# Designing a minibinder for a DUF3343 domain-containing protein

The target is a DUF3343 domain-containing protein from Clostridia.

Target sequence: MNRLIIKVGSVTFALKARDILSARNIRSFVRKTPNPSKGEGCGYSLVVPNATESVIGVLRLSGIEILETQWEK

Starting binder, the first template: SEEEEEEELESEEARAFVDRVTEKLNRMQSKIVKEFVKKYGFDAEELMKDSRLAQRKLREKDPELYRKWRRAEREVEREIAAFQ

Co-folded model of the target and the binder:
């Protein structure tokens, strides 16, 4: 069970990333990130349950700016 | 553990809502990019495929269109906050 958290800098990137993964039958959902890191404002995260490493590559190739990634559980 | 994963899945109502606001934001921002490429002669296909590039060029070349882009984002952000 590998949950991937992908931090992005705007609602535009969060929603487009979700759309991109949905087109590939990869489930994800958007949540607001209330704890901005140094130099960041309010942000958004994409939660991808049961993710593989390919998710990160797909999003980068699709023009999504990823600020941070975190694997959980 | 599978039950924990199911608890994090979006409800059908939330998924439909997010799909709807995603389509709305895409429509608003696509109109802005089309106006931008018509005004400056950029490649529409390139900018439509790459939101990071489109946002950067808007910010650099046309602050008024960039403000419209940001306004579209704020509108969708308000809808998301109200849904929750």
């Amino acid at each position: 069970m590998n949950r991937l958290i992908i931090k992005v800098g705007s609602v535009t990137f969060a929603l487009k990333a979700r759309d991109i993964l949905s087109a590939r039958n990869i489930r994800s959902f958007v949540r607001k990130t209330p704890n901005p890191s140094k130099g960041e404002g309010c942000g958004y995260s994409l939660v991808v349950p049961n993710a593989t490493e390919s998710v990160i590559g797909v999003l980068r190739l699709s023009g999504i700016e990823i600020l941070e990634t975190q694997w959980e559980k | 553990s599978e039950e924990e994963e199911e608890e994090e899945l979006e409800s059908e109502e939330a998924r439909a809502f997010v799909d709807r606001v995603t389509e709305k934001l895409n429509r608003m921002q696509s109109k802005i990019v089309k106006e931008f490429v018509k005004k400056y002669g950029f490649d529409a296909e390139e900018l439509m495929k790459d939101s990071r590039l489109a946002q950067r060029k808007l910010r650099e070349k046309d602050p008024e269109l960039y403000r419209k882009w940001r306004r579209a984002e704020r509108e969708v952000e308000r809808e998301i906050a109200a849904f929750q």

All structures and binding effects here are computed predictions, untested by experiment.

## 1. Asp19 to Lys

Does mutating binder aspartate 19 to lysine push predicted affinity up or down? Down, sharply. Asp19, in the first helix, forms a salt bridge with target Arg18. Lysine puts like charges face to face, which may explain why the candidate has no reliable bound arrangement.

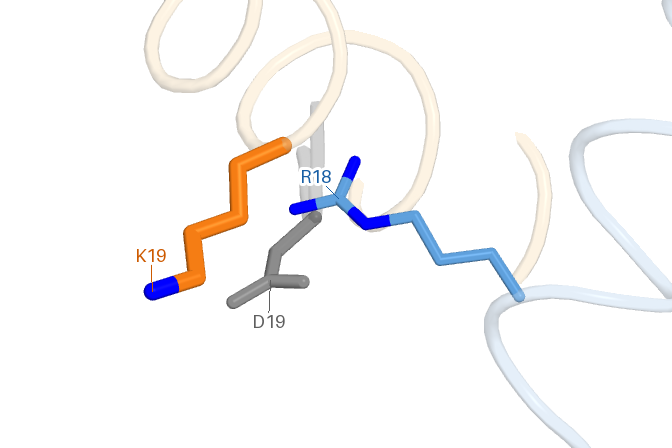
Aspartate 19 to lysine beside target Arg18, with the old side chain gray, the new one orange and target residues blue. These views use one predicted model apiece and draw its polar contacts as dashes; the description keeps to bonds found in a majority of the models.

## 2. Glu77 to Arg

If the binder carries glutamate 77 to arginine, does modelled binding strengthen? No, it weakens greatly. Glu77, in the fourth helix, rests against target Val11 and Tyr44. The candidate cannot be placed confidently, perhaps because arginine's length or charge fits poorly there.

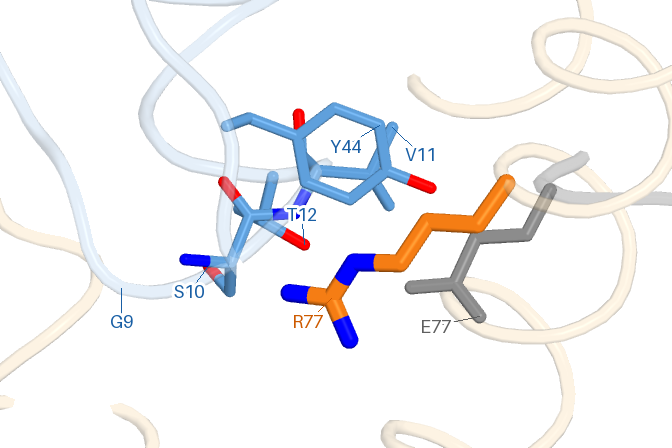
Glutamate 77 to arginine, overlaid on the template's pose, with target Val11, Thr12 and Tyr44.

## 3. Glu10 to Asn

What does glutamate 10 to asparagine do to predicted binding strength? It decreases. This loop glutamate pairs with target Arg18 and lies against Phe29. Shorter, neutral asparagine sustains neither contact, and binder Glu8 stops packing against target Arg3.

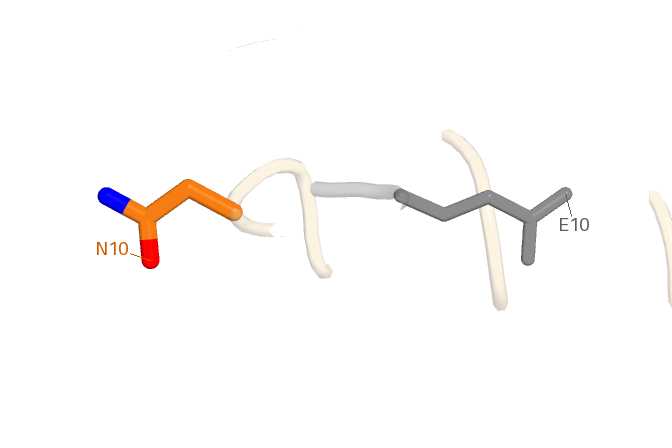
Glutamate 10 to asparagine, with the old binder overlaid on the new pose.

## 4. Glu5 to Ile

Does the glutamate 5 to isoleucine candidate gain or lose predicted affinity? Neither. Both side chains lack lasting target contacts at this loop position, so the starting design remains the template.

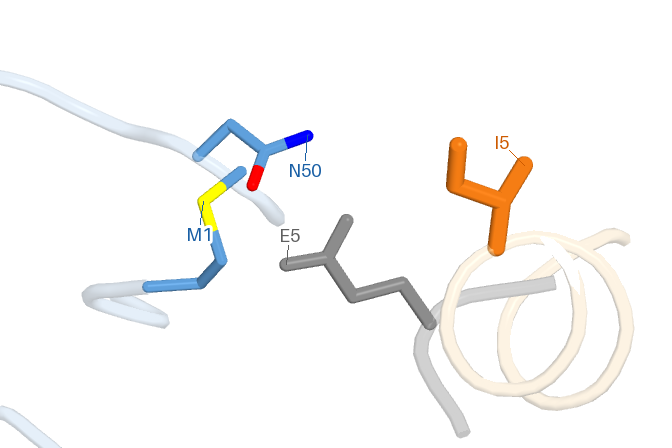
Glutamate 5 to isoleucine, with target Met1 and Asn50.

## 5. Glu10 to Met

Which way does glutamate 10 to methionine move computed affinity? Far down, leaving no dependable pose. Methionine could in principle cover target Phe29, but cannot form a salt bridge with Arg18. Both neutral replacements fare worse, suggesting that the charge matters in this template.

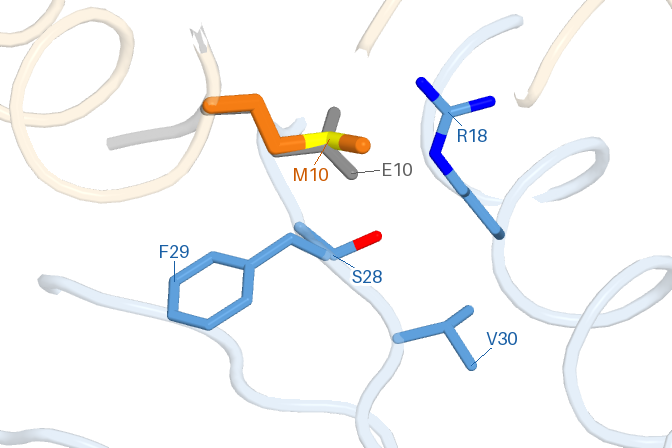
Glutamate 10 to methionine, overlaid on the template's pose, with target Arg18 and Phe29.

## 6. Ser51 to Pro

Would serine 51 to proline strengthen predicted binding? Yes, and this candidate becomes the template. In the third helix, serine touches only target Lys16, while proline also meets Phe13 and Gly63. Its compact, nonpolar ring probably suits that surface.

Elsewhere, binder Leu25 reaches target Val11, binder Asn26 hydrogen-bonds to target Asp19, and binder Arg52 makes a backbone hydrogen bond with target Gly63. Binder Glu8 loses its contacts with target Arg3, while binder Arg15 is no longer near the like charge of target Arg18.

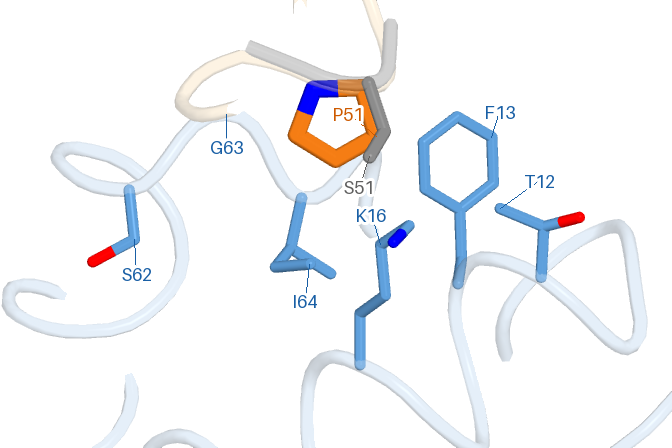
Serine 51 to proline, with target Phe13, Lys16 and Gly63.

## 7. Glu7 to Asp

How does glutamate 7 to aspartate affect modelled binding? It is essentially unaffected. The shorter loop residue gives up a salt bridge with target Arg3 and packing against Phe29, so those contacts appear dispensable. The template keeps Glu7.

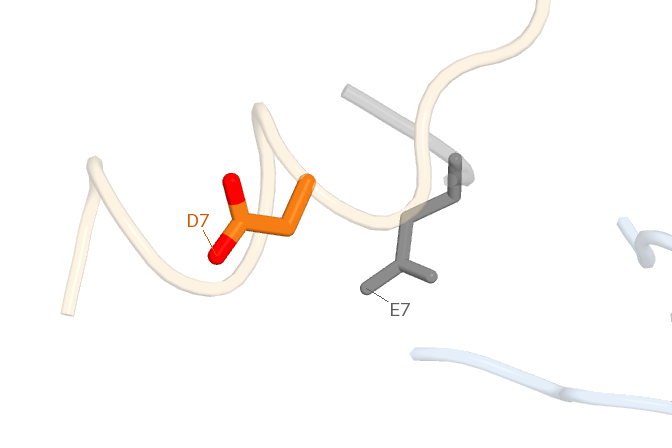
Glutamate 7 to aspartate, with the old binder overlaid on the new pose.

## 8. Pro51 to Leu

Relative to the template, does proline 51 to leucine gain or lose predicted affinity? It loses. Leucine still touches target Phe13 and Lys16 but misses Gly63. Binder Leu25 also leaves target Val11, and binder Asn26 loses its hydrogen bonds to target Lys16 and Asp19. Proline's shape or rigidity seems to matter beyond being nonpolar.

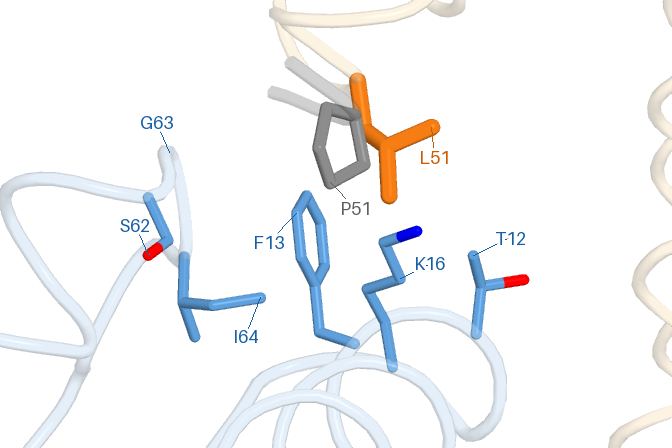
Proline 51 to leucine, with target Phe13, Lys16 and Gly63.

## 9. Glu73 to Ser

Does glutamate 73 to serine raise or lower expected affinity? It lowers it steeply. From the fourth helix, Glu73 packs against target Val11 and hydrogen-bonds to Thr12. Serine may be too short for either role, and the candidate's placement becomes uncertain.

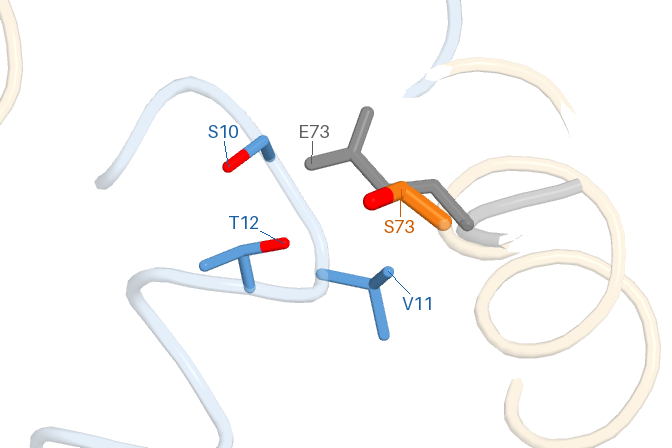
Glutamate 73 to serine, overlaid on the template's pose, with target Ser10, Val11 and Thr12.

## 10. Glu73 to Gln

With glutamate 73 to glutamine, would modelled binding get stronger? No, it gets much weaker, again without a trustworthy pose. Glutamine preserves the reach, so length alone cannot explain both mutations. The charged carboxylate, a strong hydrogen-bond acceptor, is probably what suits target Thr12.

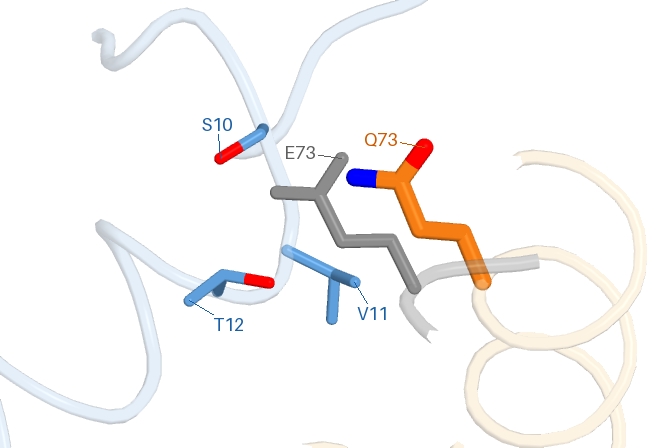
Glutamate 73 to glutamine, with target Ser10, Val11 and Thr12.

## 11. Arg15 to Glu

What is the impact of arginine 15 to glutamate on predicted binding strength? It increases, and the template takes on this mutation. Arg15, in the first helix, sits near the like charge of target Arg27. Glutamate turns that likely repulsion into a salt bridge and also lies against target Phe29.

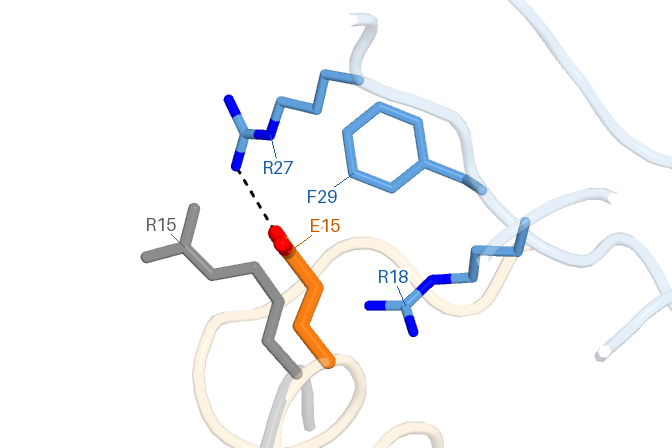
Arginine 15 to glutamate, with target Arg18, Arg27 and Phe29.

## 12. Arg52 to Lys

Is computed affinity gained or lost with arginine 52 to lysine? Neither, so Arg52 stays. Lysine preserves the third helix's packing against target Phe13 and Glu65 and its backbone hydrogen bond with Gly63. Added packing against Gly63, and between binder Glu73 and target Thr12, brings no clear benefit. Either long, positive side chain seems adequate.

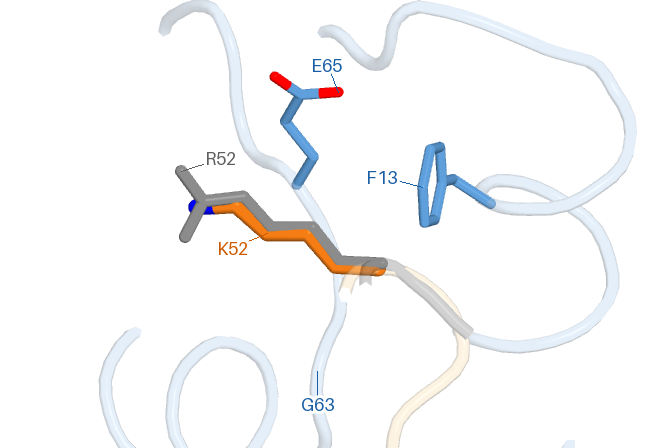
Arginine 52 to lysine, with target Phe13, Gly63 and Glu65.

## 13. Val21 to Leu

Does valine 21 to leucine shift predicted affinity up or down? Neither direction, it seems, and the template keeps valine. Both residues only graze target Leu15 from the first helix. Binder Glu73 gains a hydrogen bond to target Ser10 and binder Ile80 meets target Tyr44, but binder Asn26 loses its bond to target Asp19, so the changes may cancel.

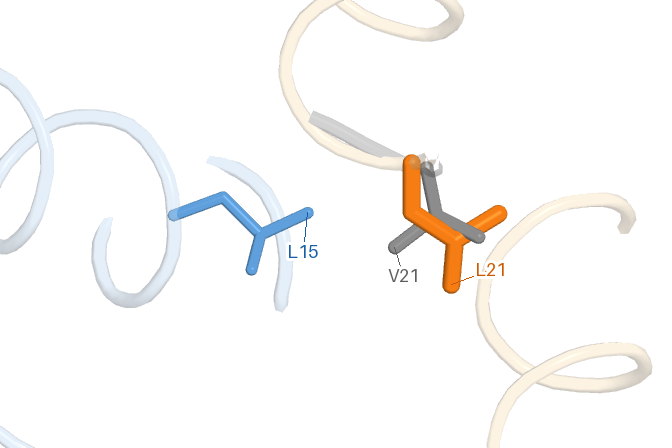
Valine 21 to leucine, with target Leu15.

## 14. Asp19 to Pro

If the binder carries aspartate 19 to proline, is it expected to bind more tightly? No, binding weakens instead. The salt bridge with target Arg18 dwindles to a glancing contact, and proline may also strain the helix. Binder Glu73 gains a hydrogen bond to target Ser10, while binder Asn26 loses its bond to target Asp19.

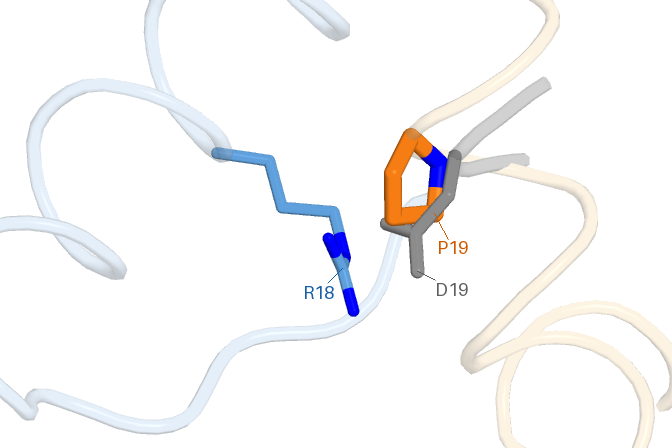
Aspartate 19 to proline, with target Arg18.

## 15. Asp19 to Glu

How does predicted binding respond to the binder mutation aspartate 19 to glutamate? It decreases. Glutamate keeps the charge yet hardly meets target Arg18. Together with the lysine and proline candidates, this suggests that the salt bridge needs both a negative charge and aspartate's shorter reach.

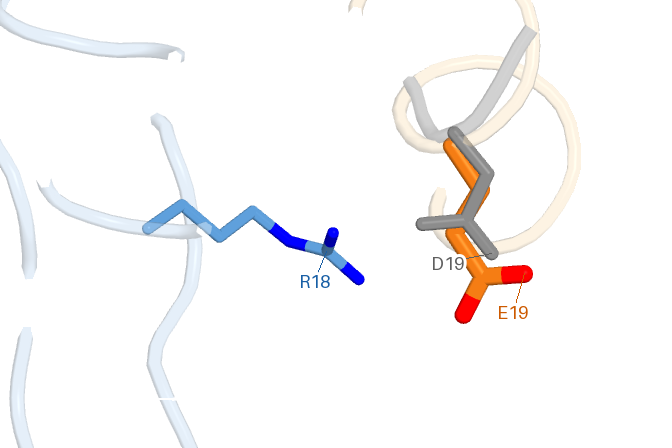
Aspartate 19 to glutamate, with target Arg18.

## 16. Glu6 to Tyr

Does the glutamate 6 to tyrosine candidate lose or gain modelled affinity? It gains, and becomes the template. This loop position gives up its salt bridge with target Arg31 but still packs against it, and aromatic rings often pair well with arginine. Binder Glu5 now touches target Pro34, while binder Glu7 adds packing and a salt bridge with target Lys32. The benefit may come from how the whole loop settles.

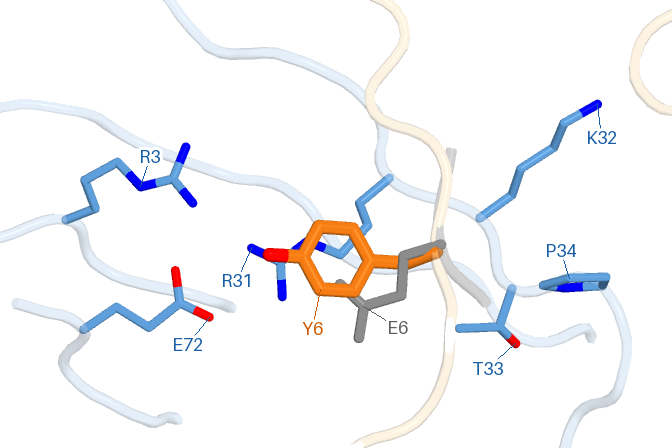
Glutamate 6 to tyrosine, with target Arg31, Lys32 and Pro34.

## The resulting design

The best design combines serine 51 to proline, arginine 15 to glutamate and glutamate 6 to tyrosine. It is predicted to bind far better than the start, with a confidently modelled interface.

Final sequence: SEEEEYEELESEEAEAFVDRVTEKLNRMQSKIVKEFVKKYGFDAEELMKDPRLAQRKLREKDPELYRKWRRAEREVEREIAAFQ

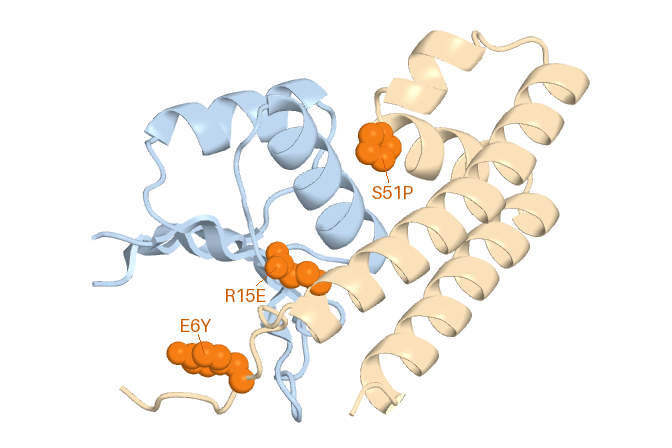
The final complex, with the target pale blue, the binder pale orange and the mutated side chains as orange spheres.

## What this target wants

The predictions favor acidic partners for target Arg18 and Arg27, namely binder Asp19 and Glu15. They also favor keeping binder Glu10, although in the final model it only packs against target Phe29.

Around target Val11, Thr12 and Tyr44, the favored binder residues are Glu73 and Glu77. Target Phe13, Lys16 and Gly63 suit compact Pro51 on the binder, followed by arginine or lysine at 52. Binder Val18, Thr22, Leu25, Asn26 and Gln29 add packing and hydrogen bonds, though none is tested by mutation.

In the binder's opening loop, the predictions favor aromatic Tyr6 against target Arg31. There, binder Glu7 and Leu9 make backbone hydrogen bonds with target Lys32 and Val30, and binder Glu8 pairs with target Arg3 and Arg31.

The models argue against positive charge at binder positions 15, 19 and 77, neutral replacements at 10 and 73, and leucine at 51. Even similar-looking swaps, such as glutamate at 19 or glutamine at 73, are predicted to weaken binding.